Designing a minibinder against a glyoxalase-family protein

The target is a glyoxalase/fosfomycin resistance/dioxygenase domain-containing protein from Paenibacillaceae: MSEQQSKINSPISGGVPAVFVHVKDLKLSIQWYSHLLGLSATDTNPSTFYIFRLENGANIFLVQSNEVTPSPHVLFSLPTPNLEQALQFFEQNLIEIVKEDEETIHFKDPDGNIVMACNI

The starting binder is a helical design of 89 residues: GSAKEEILELLEKAEDEEELMKILSALFYLAIRKQNGGEDDEEYDEFMAKVFVFYVIDNYDKEELLKYAKDILENFDYADKALEYLKSQ

Structure prediction before any mutation:
């Protein structure tokens, strides 16, 4: 943990309980993120939103949107225990890689949202 | 009726946002529990379900929310638990 400490008590805690990801094709994105995360594909067909519970307790909230304007910057990160295996996975599944270095791989979801795989 | 039919009737008859949020929270809670295997963190999942409902109520109309709720109910076995949860609140 950081040695830095606040001098002011804050009602806001550390932690990120959810990221909200806007997508144009919810069914496609559910399958894509399920595959990315190693989860079984759902046999439901929701039309407005879908929620993934992550192993660390955080959530990815997929939101159906008519337009998506992805940022050129990373939206959020996901851990990988092995960057070399992650790179092979992205290449084998034709996932677009934006940038890589010794600690991270930046890649795009189907709408162009940028996600960072990091070795933690 | 079945628990699914009873929940759908409650959704269609909901007259205000508070009633709708209560029902949707139960459905979102159980959808989250299904994905995480129903283990620990019930209170956290319940809280997150409410957070997500607040988000969608602000961004979707009732017709859209009913469509999503129907999709949830068609494809999972937790309607009885959702109804029980609703009656306990």
């Amino acid at each position: 943990m950081s040695e830095q400490q606040s001098k002011i008590n804050s009602p806001i805690s550390g932690g990120v309980p959810a990221v909200f990801v806007h997508v144009k094709d919810l069914k496609l994105s559910i399958q894509w993120y399920s595959h990315l995360l190693g989860l079984s594909a759902t046999d439901t067909n929701p039309s407005t939103f879908y929620i993934f519970r992550l192993e660390n307790g955080a959530n990815i909230f997929l939101v159906q949107s008519n337009e998506v304007t992805p940022s050129p910057h990373v939206l959020f990160s996901l851990p990988t225990p092995n960057l070399e295996q992650a790179l092979q996975f992205f290449e084998q599944n034709l996932i677009e890689i934006v940038k890589e270095d010794e600690e991270t791989i930046h890649f795009k979801d189907p709408d162009g949202n940028i996600v960072m795989a990091c070795n933690i | 009726g079945s628990a699914k039919e009873e929940i759908l009737e409650l959704l269609e008859k909901a007259e205000d946002e508070e009633e709708l949020m209560k029902i949707l929270s139960a459905l979102f809670y159980l959808a989250i529990r299904k994905q995480n295997g129903g283990e620990d963190d019930e209170e956290y999942d319940e809280f997150m379900a409410k957070v997500f409902v607040f988000y969608v109520i602000d961004n979707y109309d009732k017709e859209e929310l009913l469509k999503y709720a129907k999709d949830i109910l068609e494809n999972f076995d937790y309607a009885d638990k959702a109804l029980e949860y609703l009656k306990s609140q």

The target site spans strands bearing Phe20, His22, Phe49, Ile51, Arg53, Asn59, Phe61 and Val63, with loops around Pro17 and from Thr42 to Thr48. Every structure and outcome here comes from a model's prediction, not an experiment. All swaps are in the binder, which starts without a reliable placement on the target.

The first trial pairs p.Asn36Asp in helix 2 with p.Asp45Val in helix 3, where no contacts can yet be assigned. Is the predicted effect enhancing, neutral or detrimental? Neutral. The binder remains unplaced, and the starting design stays.

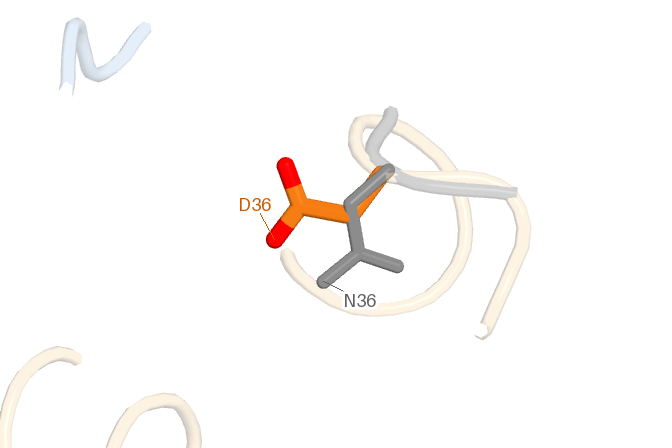
Position 36 in p.Asn36Asp, with the old binder overlaid on the new pose, the old side chain gray and the new orange; target residues would be blue, but none is near enough to draw. Dashes in these pictures mark polar contacts in a single prediction; a bond that most other predictions lack is treated as absent in the text.

Judge p.Asn36Gly, p.Phe52Met and p.Leu65Phe, in helices 2, 3 and 4: does predicted binding drop? Yes, it drops. Glycine tends to weaken helices, but without a trustworthy pose there are no contacts to explain the loss.

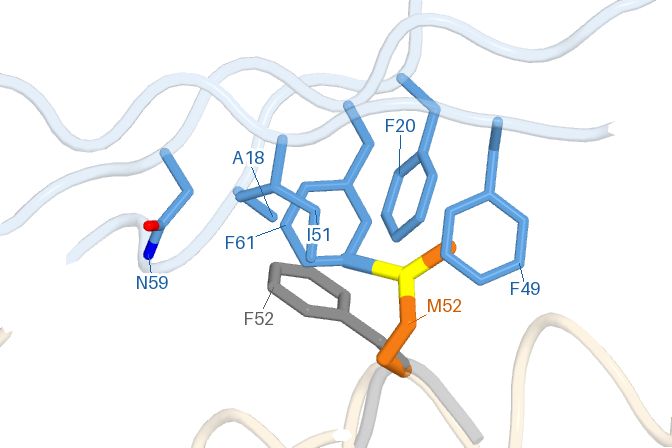
The p.Phe52Met swap near target Phe20, Phe49, Ile51 and Phe61.

Do p.Asn36Glu, p.Tyr55Ile and p.Asp71Phe, again across those helices, enhance predicted affinity over the starting design? No, it is diminished. The placement is still uncertain, and so is the cause.

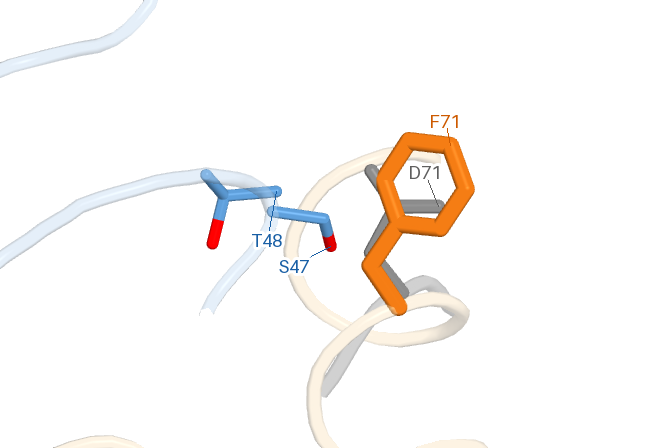
The p.Asp71Phe swap by target Ser47 and Thr48, with the old binder overlaid on the new pose.

How would you classify p.Phe28Arg in helix 2 together with p.Asp41Gly in the following loop? Detrimental, the model predicts. An aromatic ring and an acid are gone, but with the binder still unplaced we cannot say which matters.

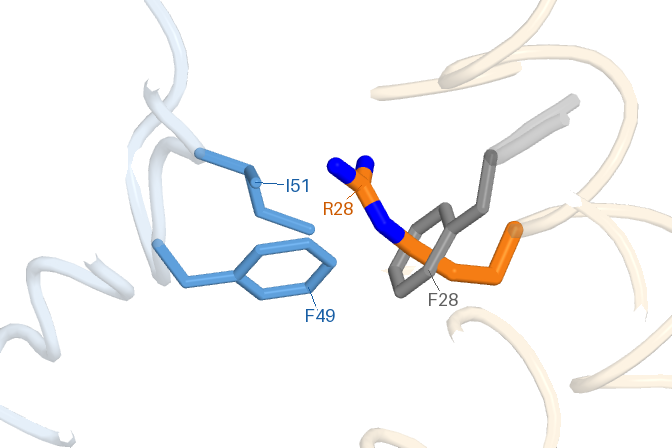
The p.Phe28Arg swap near target Phe49 and Ile51.

Take p.Tyr55Trp in helix 3, with p.Tyr68His and p.Asp71Glu in helix 4. Does computed binding fall? Yes, it falls. No dependable pose emerges to show why, and we keep the starting design.

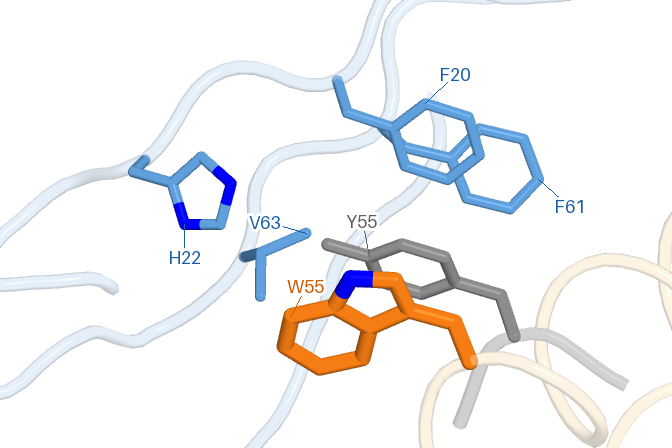
The p.Tyr55Trp swap near target Phe20, His22, Phe61 and Val63.

Do p.Asp45His and p.Val51Leu, both in helix 3 of the unplaced binder, raise predicted affinity? Yes, greatly, and the pair carries forward as the best design so far. The binder now settles on the target, with Leu51 against target Pro17 and Phe20, while His45 finds no lasting partner. Leucine reaches farther than valine and suits a helix better, so it plausibly helps seat this nonpolar patch, though the swaps are not tested apart.

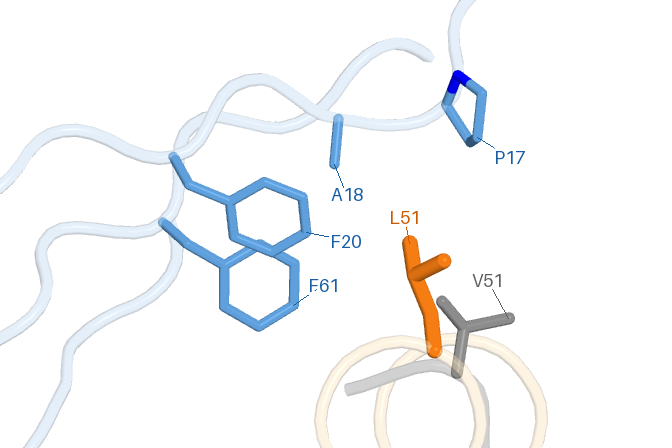
The p.Val51Leu swap with target Pro17, Ala18, Phe20 and Phe61.

Binder Tyr55 rests on target Phe20 and His22 and hydrogen-bonds to the latter; loop residue Tyr60 grazes target His22, Val63 and Ser65. Are p.Tyr55His and p.Tyr60Arg enhancing, neutral or detrimental? Strongly detrimental in the prediction, and the pose becomes unreliable again. Shrinking one ring and replacing the other with a charge may strip too much packing from this edge.

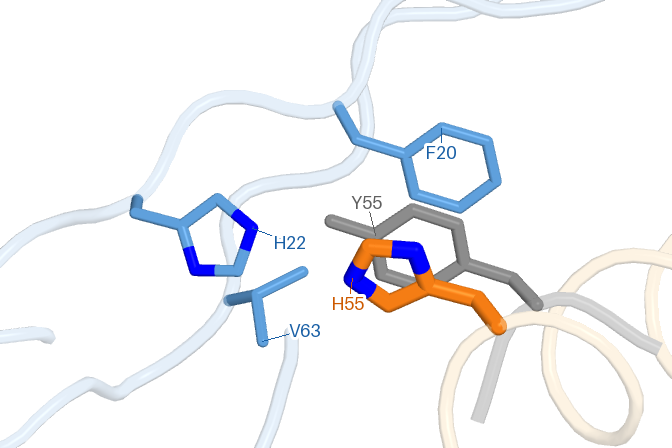
The p.Tyr55His swap with target Phe20, His22 and Val63.

In helix 4, Ile72 lies against target Thr48 and hydrogen-bonds through its backbone to target Ser47, while Lys67 and Glu74 have no stable partners. Judge p.Lys67Glu, p.Ile72Thr and p.Glu74Gln: does predicted binding drop? No, it climbs, and all three are kept. Thr72 hydrogen-bonds to target Thr48, Gln74 brushes target Ser47, and Glu67 stays free. Binder Gln35 gains a hydrogen bond to target Asp43, as does binder Asn75 to target Asn45 and Ser47. Polar partners seem to suit this hydroxyl-rich loop, although the credit belongs to the set.

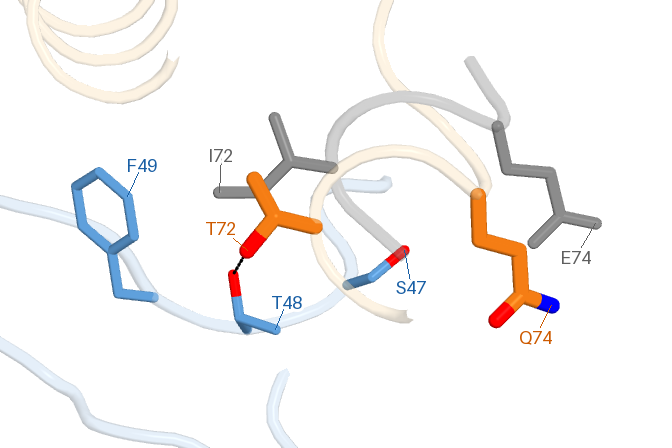
The p.Ile72Thr and p.Glu74Gln swaps with target Ser47, Thr48 and Phe49.

Binder Phe52 nestles among target Phe20, Phe49, Phe61 and Val63, whereas Leu27 in helix 2 makes no regular contact. Do p.Leu27Ala and p.Phe52Leu improve on the best design so far? No, predicted affinity is sharply diminished. Leu52 retains only target Phe49 and Phe61, and binder Lys34 and Gln35 lose polar links to target Thr42 and Asp43. Leucine probably cannot span this aromatic patch, though Ala27 might also loosen the fold.

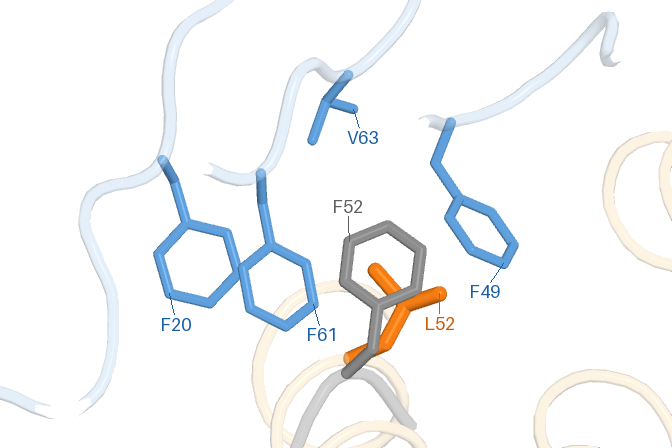
The p.Phe52Leu swap with target Phe20, Phe49, Phe61 and Val63.

Binder Ile32 presses on target Phe49 and Ile51, Asn36 skims target Thr42 and Arg53, and Leu65 has no steady partner. How would you classify p.Ile32Met, p.Asn36Ser and p.Leu65Gln? Severely detrimental, by the model, which can no longer place the binder firmly. Flexible methionine may pack less well, or polar glutamine may unsettle the binder's own core.

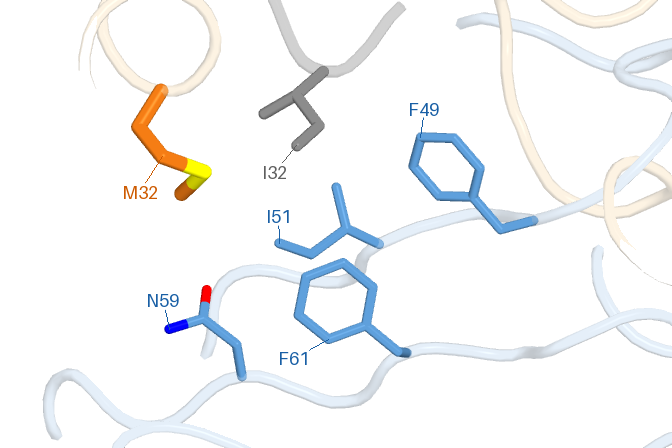
The p.Ile32Met swap near target Phe49, Ile51, Asn59 and Phe61, with the variant overlaid on the earlier design's pose.

Now combine p.Asn36Ser, at that same lightly touching position, with p.Tyr68Phe, whose tyrosine leans on target Thr48. Does predicted binding decline? No, it rises, and this becomes the best design so far. Phe68 keeps the contact, Ser36 also grazes target Ile51, and binder Ile32 reaches target Phe61, while binder Phe47 and Asn75 give up some contact. A smaller residue at 36 may let helix 2 settle closer, or the hydroxyl at 68 may have been costly to bury. Serine alone is thus unlikely to explain the previous trial.

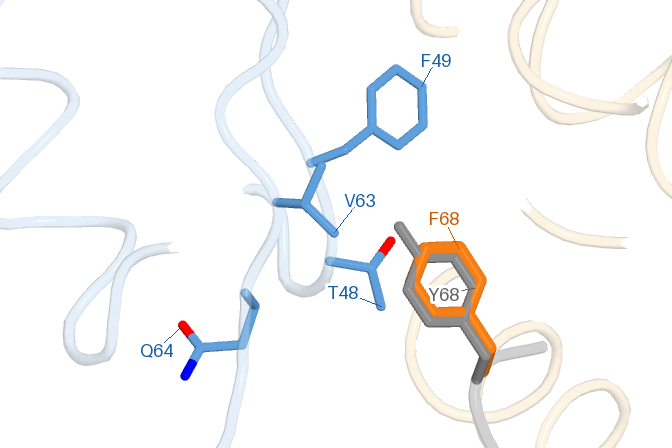
The p.Tyr68Phe swap with target Thr48, Phe49, Val63 and Gln64.

Binder Ile32, Phe52 and Tyr55 together cover the target's aromatic patch and His22. Do p.Ile32Met, p.Phe52Leu and p.Tyr55His enhance computed affinity? No, it is much diminished. His55 preserves the tyrosine's contacts, but Met32 misses target Ile51, and Leu52 again misses target Phe20 and Val63. Thinner nonpolar packing is the likely cost.

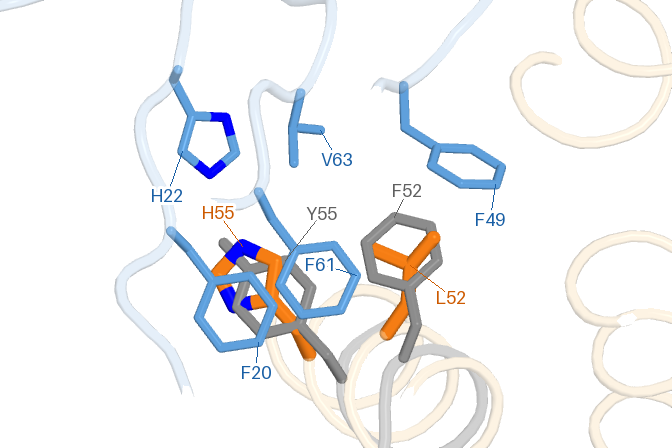
The p.Phe52Leu and p.Tyr55His swaps with target Phe20, His22, Phe49, Phe61 and Val63.

Binder Met21 makes no lasting contact, Tyr55 sits on target Phe20 and His22, and Asn75 hydrogen-bonds to target Ser47 and the backbone of target Asn45. Are p.Met21Glu, p.Tyr55His and p.Asn75Asp enhancing, neutral or detrimental? Detrimental, as predicted. His55 keeps its hydrogen bond but stops packing against target His22. Asp75 trades target Asn45 for Pro46 while holding Ser47, and binder Lys34 and Gln35 lose contacts with target Asp43. Aspartate lacks asparagine's side-chain donor, which may contribute.

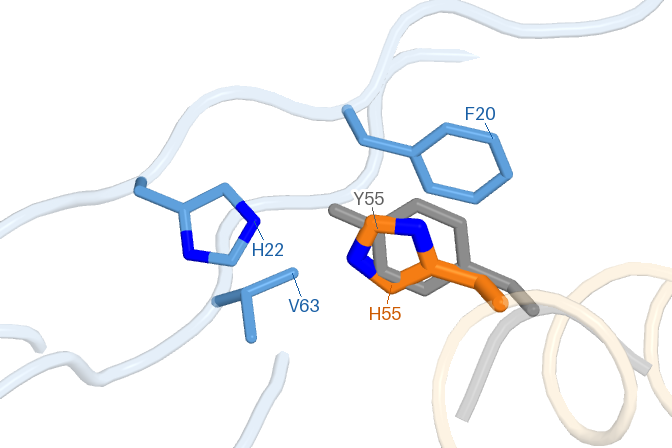
The p.Tyr55His swap with target Phe20, His22 and Val63.

Neither His45 nor Asn59 in binder helix 3 regularly touches the target. Judge p.His45Asp with p.Asn59Val: does predicted binding drop? No, it holds about steady, and the swaps are not adopted. Asp45 forms a salt bridge with target Arg53, but other contacts come and go, perhaps cancelling any benefit. Since restoring aspartate seems to cost little, Leu51 is the likelier source of the earlier leap.

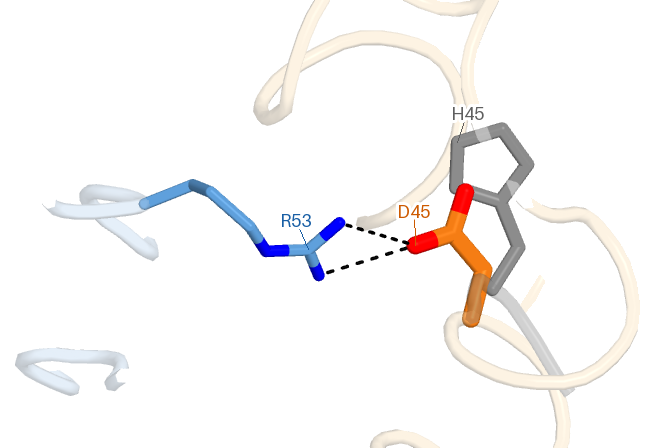
The p.His45Asp swap with target Arg53.

Does p.His45Asp, at that idle position, enhance affinity when paired with p.Phe52Leu, at the centre of the aromatic patch? No, the predicted loss is large. Asp45 makes no stable contact this time, and Leu52 once more leaves target Phe20 and Val63 behind. A new salt bridge from binder Asp40 to target Arg53 does not compensate. With Asp45 tolerated in the previous trial, the evidence points strongly to the missing ring.

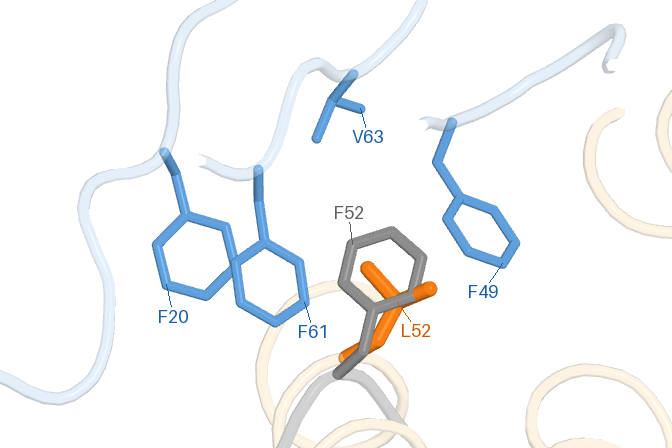
The p.Phe52Leu swap with target Phe20, Phe49, Phe61 and Val63.

Binder Phe28 lies against target Phe49, and binder Phe47 just reaches target Pro17. How would you classify p.Phe28Met with p.Phe47Ile? Heavily detrimental in the model. Met28 still meets target Phe49, Ile47 has no lasting contact, and binder Ile32, Lys34 and Gln35 each lose an interaction. The rings may brace helix 2 in position as well as touch the target.

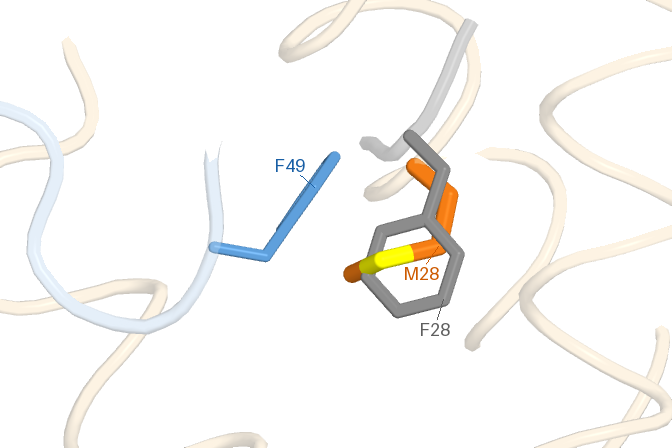
The p.Phe28Met swap with target Phe49.

Binder Ala31 touches target Phe49, and Ile32 touches target Phe49, Ile51 and Phe61. With p.Ala31Glu and p.Ile32Met, does computed binding weaken? Yes, it weakens. Both positions keep their packing partners, and Glu31 adds hydrogen bonds to target Ser47, but it also sits near the like charge of target Asp43, whose bond to binder Gln35 disappears. Repulsion may outweigh the new bonds, although Met32 accompanies a loss wherever it is tried.

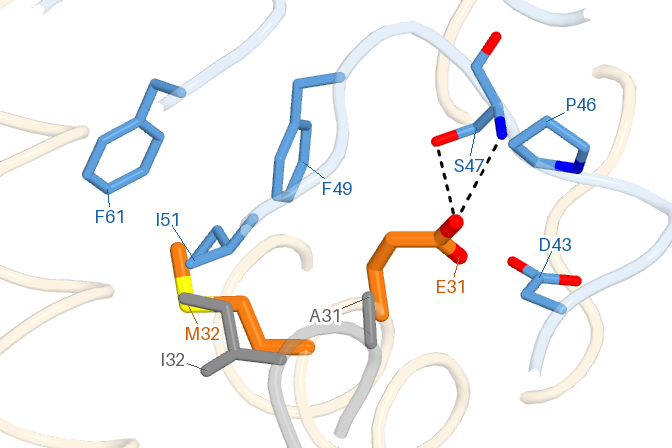
The p.Ala31Glu and p.Ile32Met swaps with target Asp43, Ser47, Phe49, Ile51 and Phe61.

Binder Tyr44 packs along target Arg53 and Asn59 and hydrogen-bonds to the latter; Ile32 and Phe47 sit as before. Do p.Ile32Met, p.Tyr44Phe and p.Phe47Asp enhance predicted affinity? No, it is greatly diminished. Phe44 packs but has no hydroxyl to bond with, Met32 loses target Ile51, and Asp47 leaves target Pro17. Several losses probably add up.

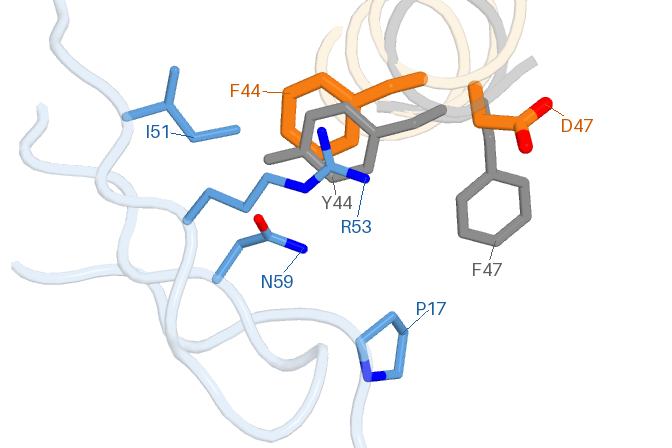
The p.Tyr44Phe and p.Phe47Asp swaps with target Pro17, Ile51, Arg53 and Asn59.

The best design overall carries p.Asn36Ser, p.Asp45His, p.Val51Leu, p.Lys67Glu, p.Ile72Thr, p.Tyr68Phe and p.Glu74Gln. It is predicted to bind far better than the start, with a confidently modelled interface.

Its sequence is: GSAKEEILELLEKAEDEEELMKILSALFYLAIRKQSGGEDDEEYHEFMAKLFVFYVIDNYDKEELLEFAKDTLQNFDYADKALEYLKSQ

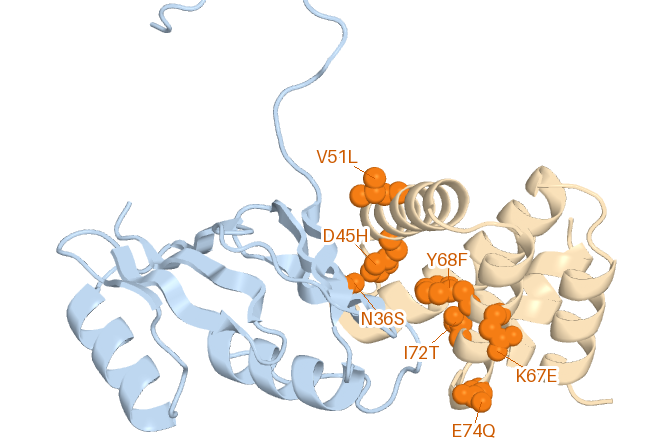
The whole final complex, with the target pale blue, the binder pale orange and side chains that differ from the start as orange spheres.

What does this target want? The predictions favor close nonpolar packing over its strands. On the binder, that means a full aromatic ring at Phe52, with Phe28, small Ala31, branched Ile32 and Met48 around target Phe49, Ile51 and Phe61, and Leu51 reaching target Pro17 and Phe20. Tyrosines at binder positions 44 and 55 combine packing with hydrogen bonds to target Asn59 and His22.

At the rim, the predictions favor mostly neutral polar partners: binder Gln35 for target Thr42, Asp43 and the nearby strand backbone, and binder Thr72 and Asn75 for the target loop from Asn45 to Thr48. Binder Phe68 rests on that loop, and binder Asp41 pairs with target Arg53.

The predictions most clearly disfavor leucine at binder position 52. With less certainty, since the swaps come in groups, they argue against methionine at 32, replacing the rings at 28, 47 or 55, and placing an acid near target Asp43. In these models, an added salt bridge does not make up for lost aromatic packing.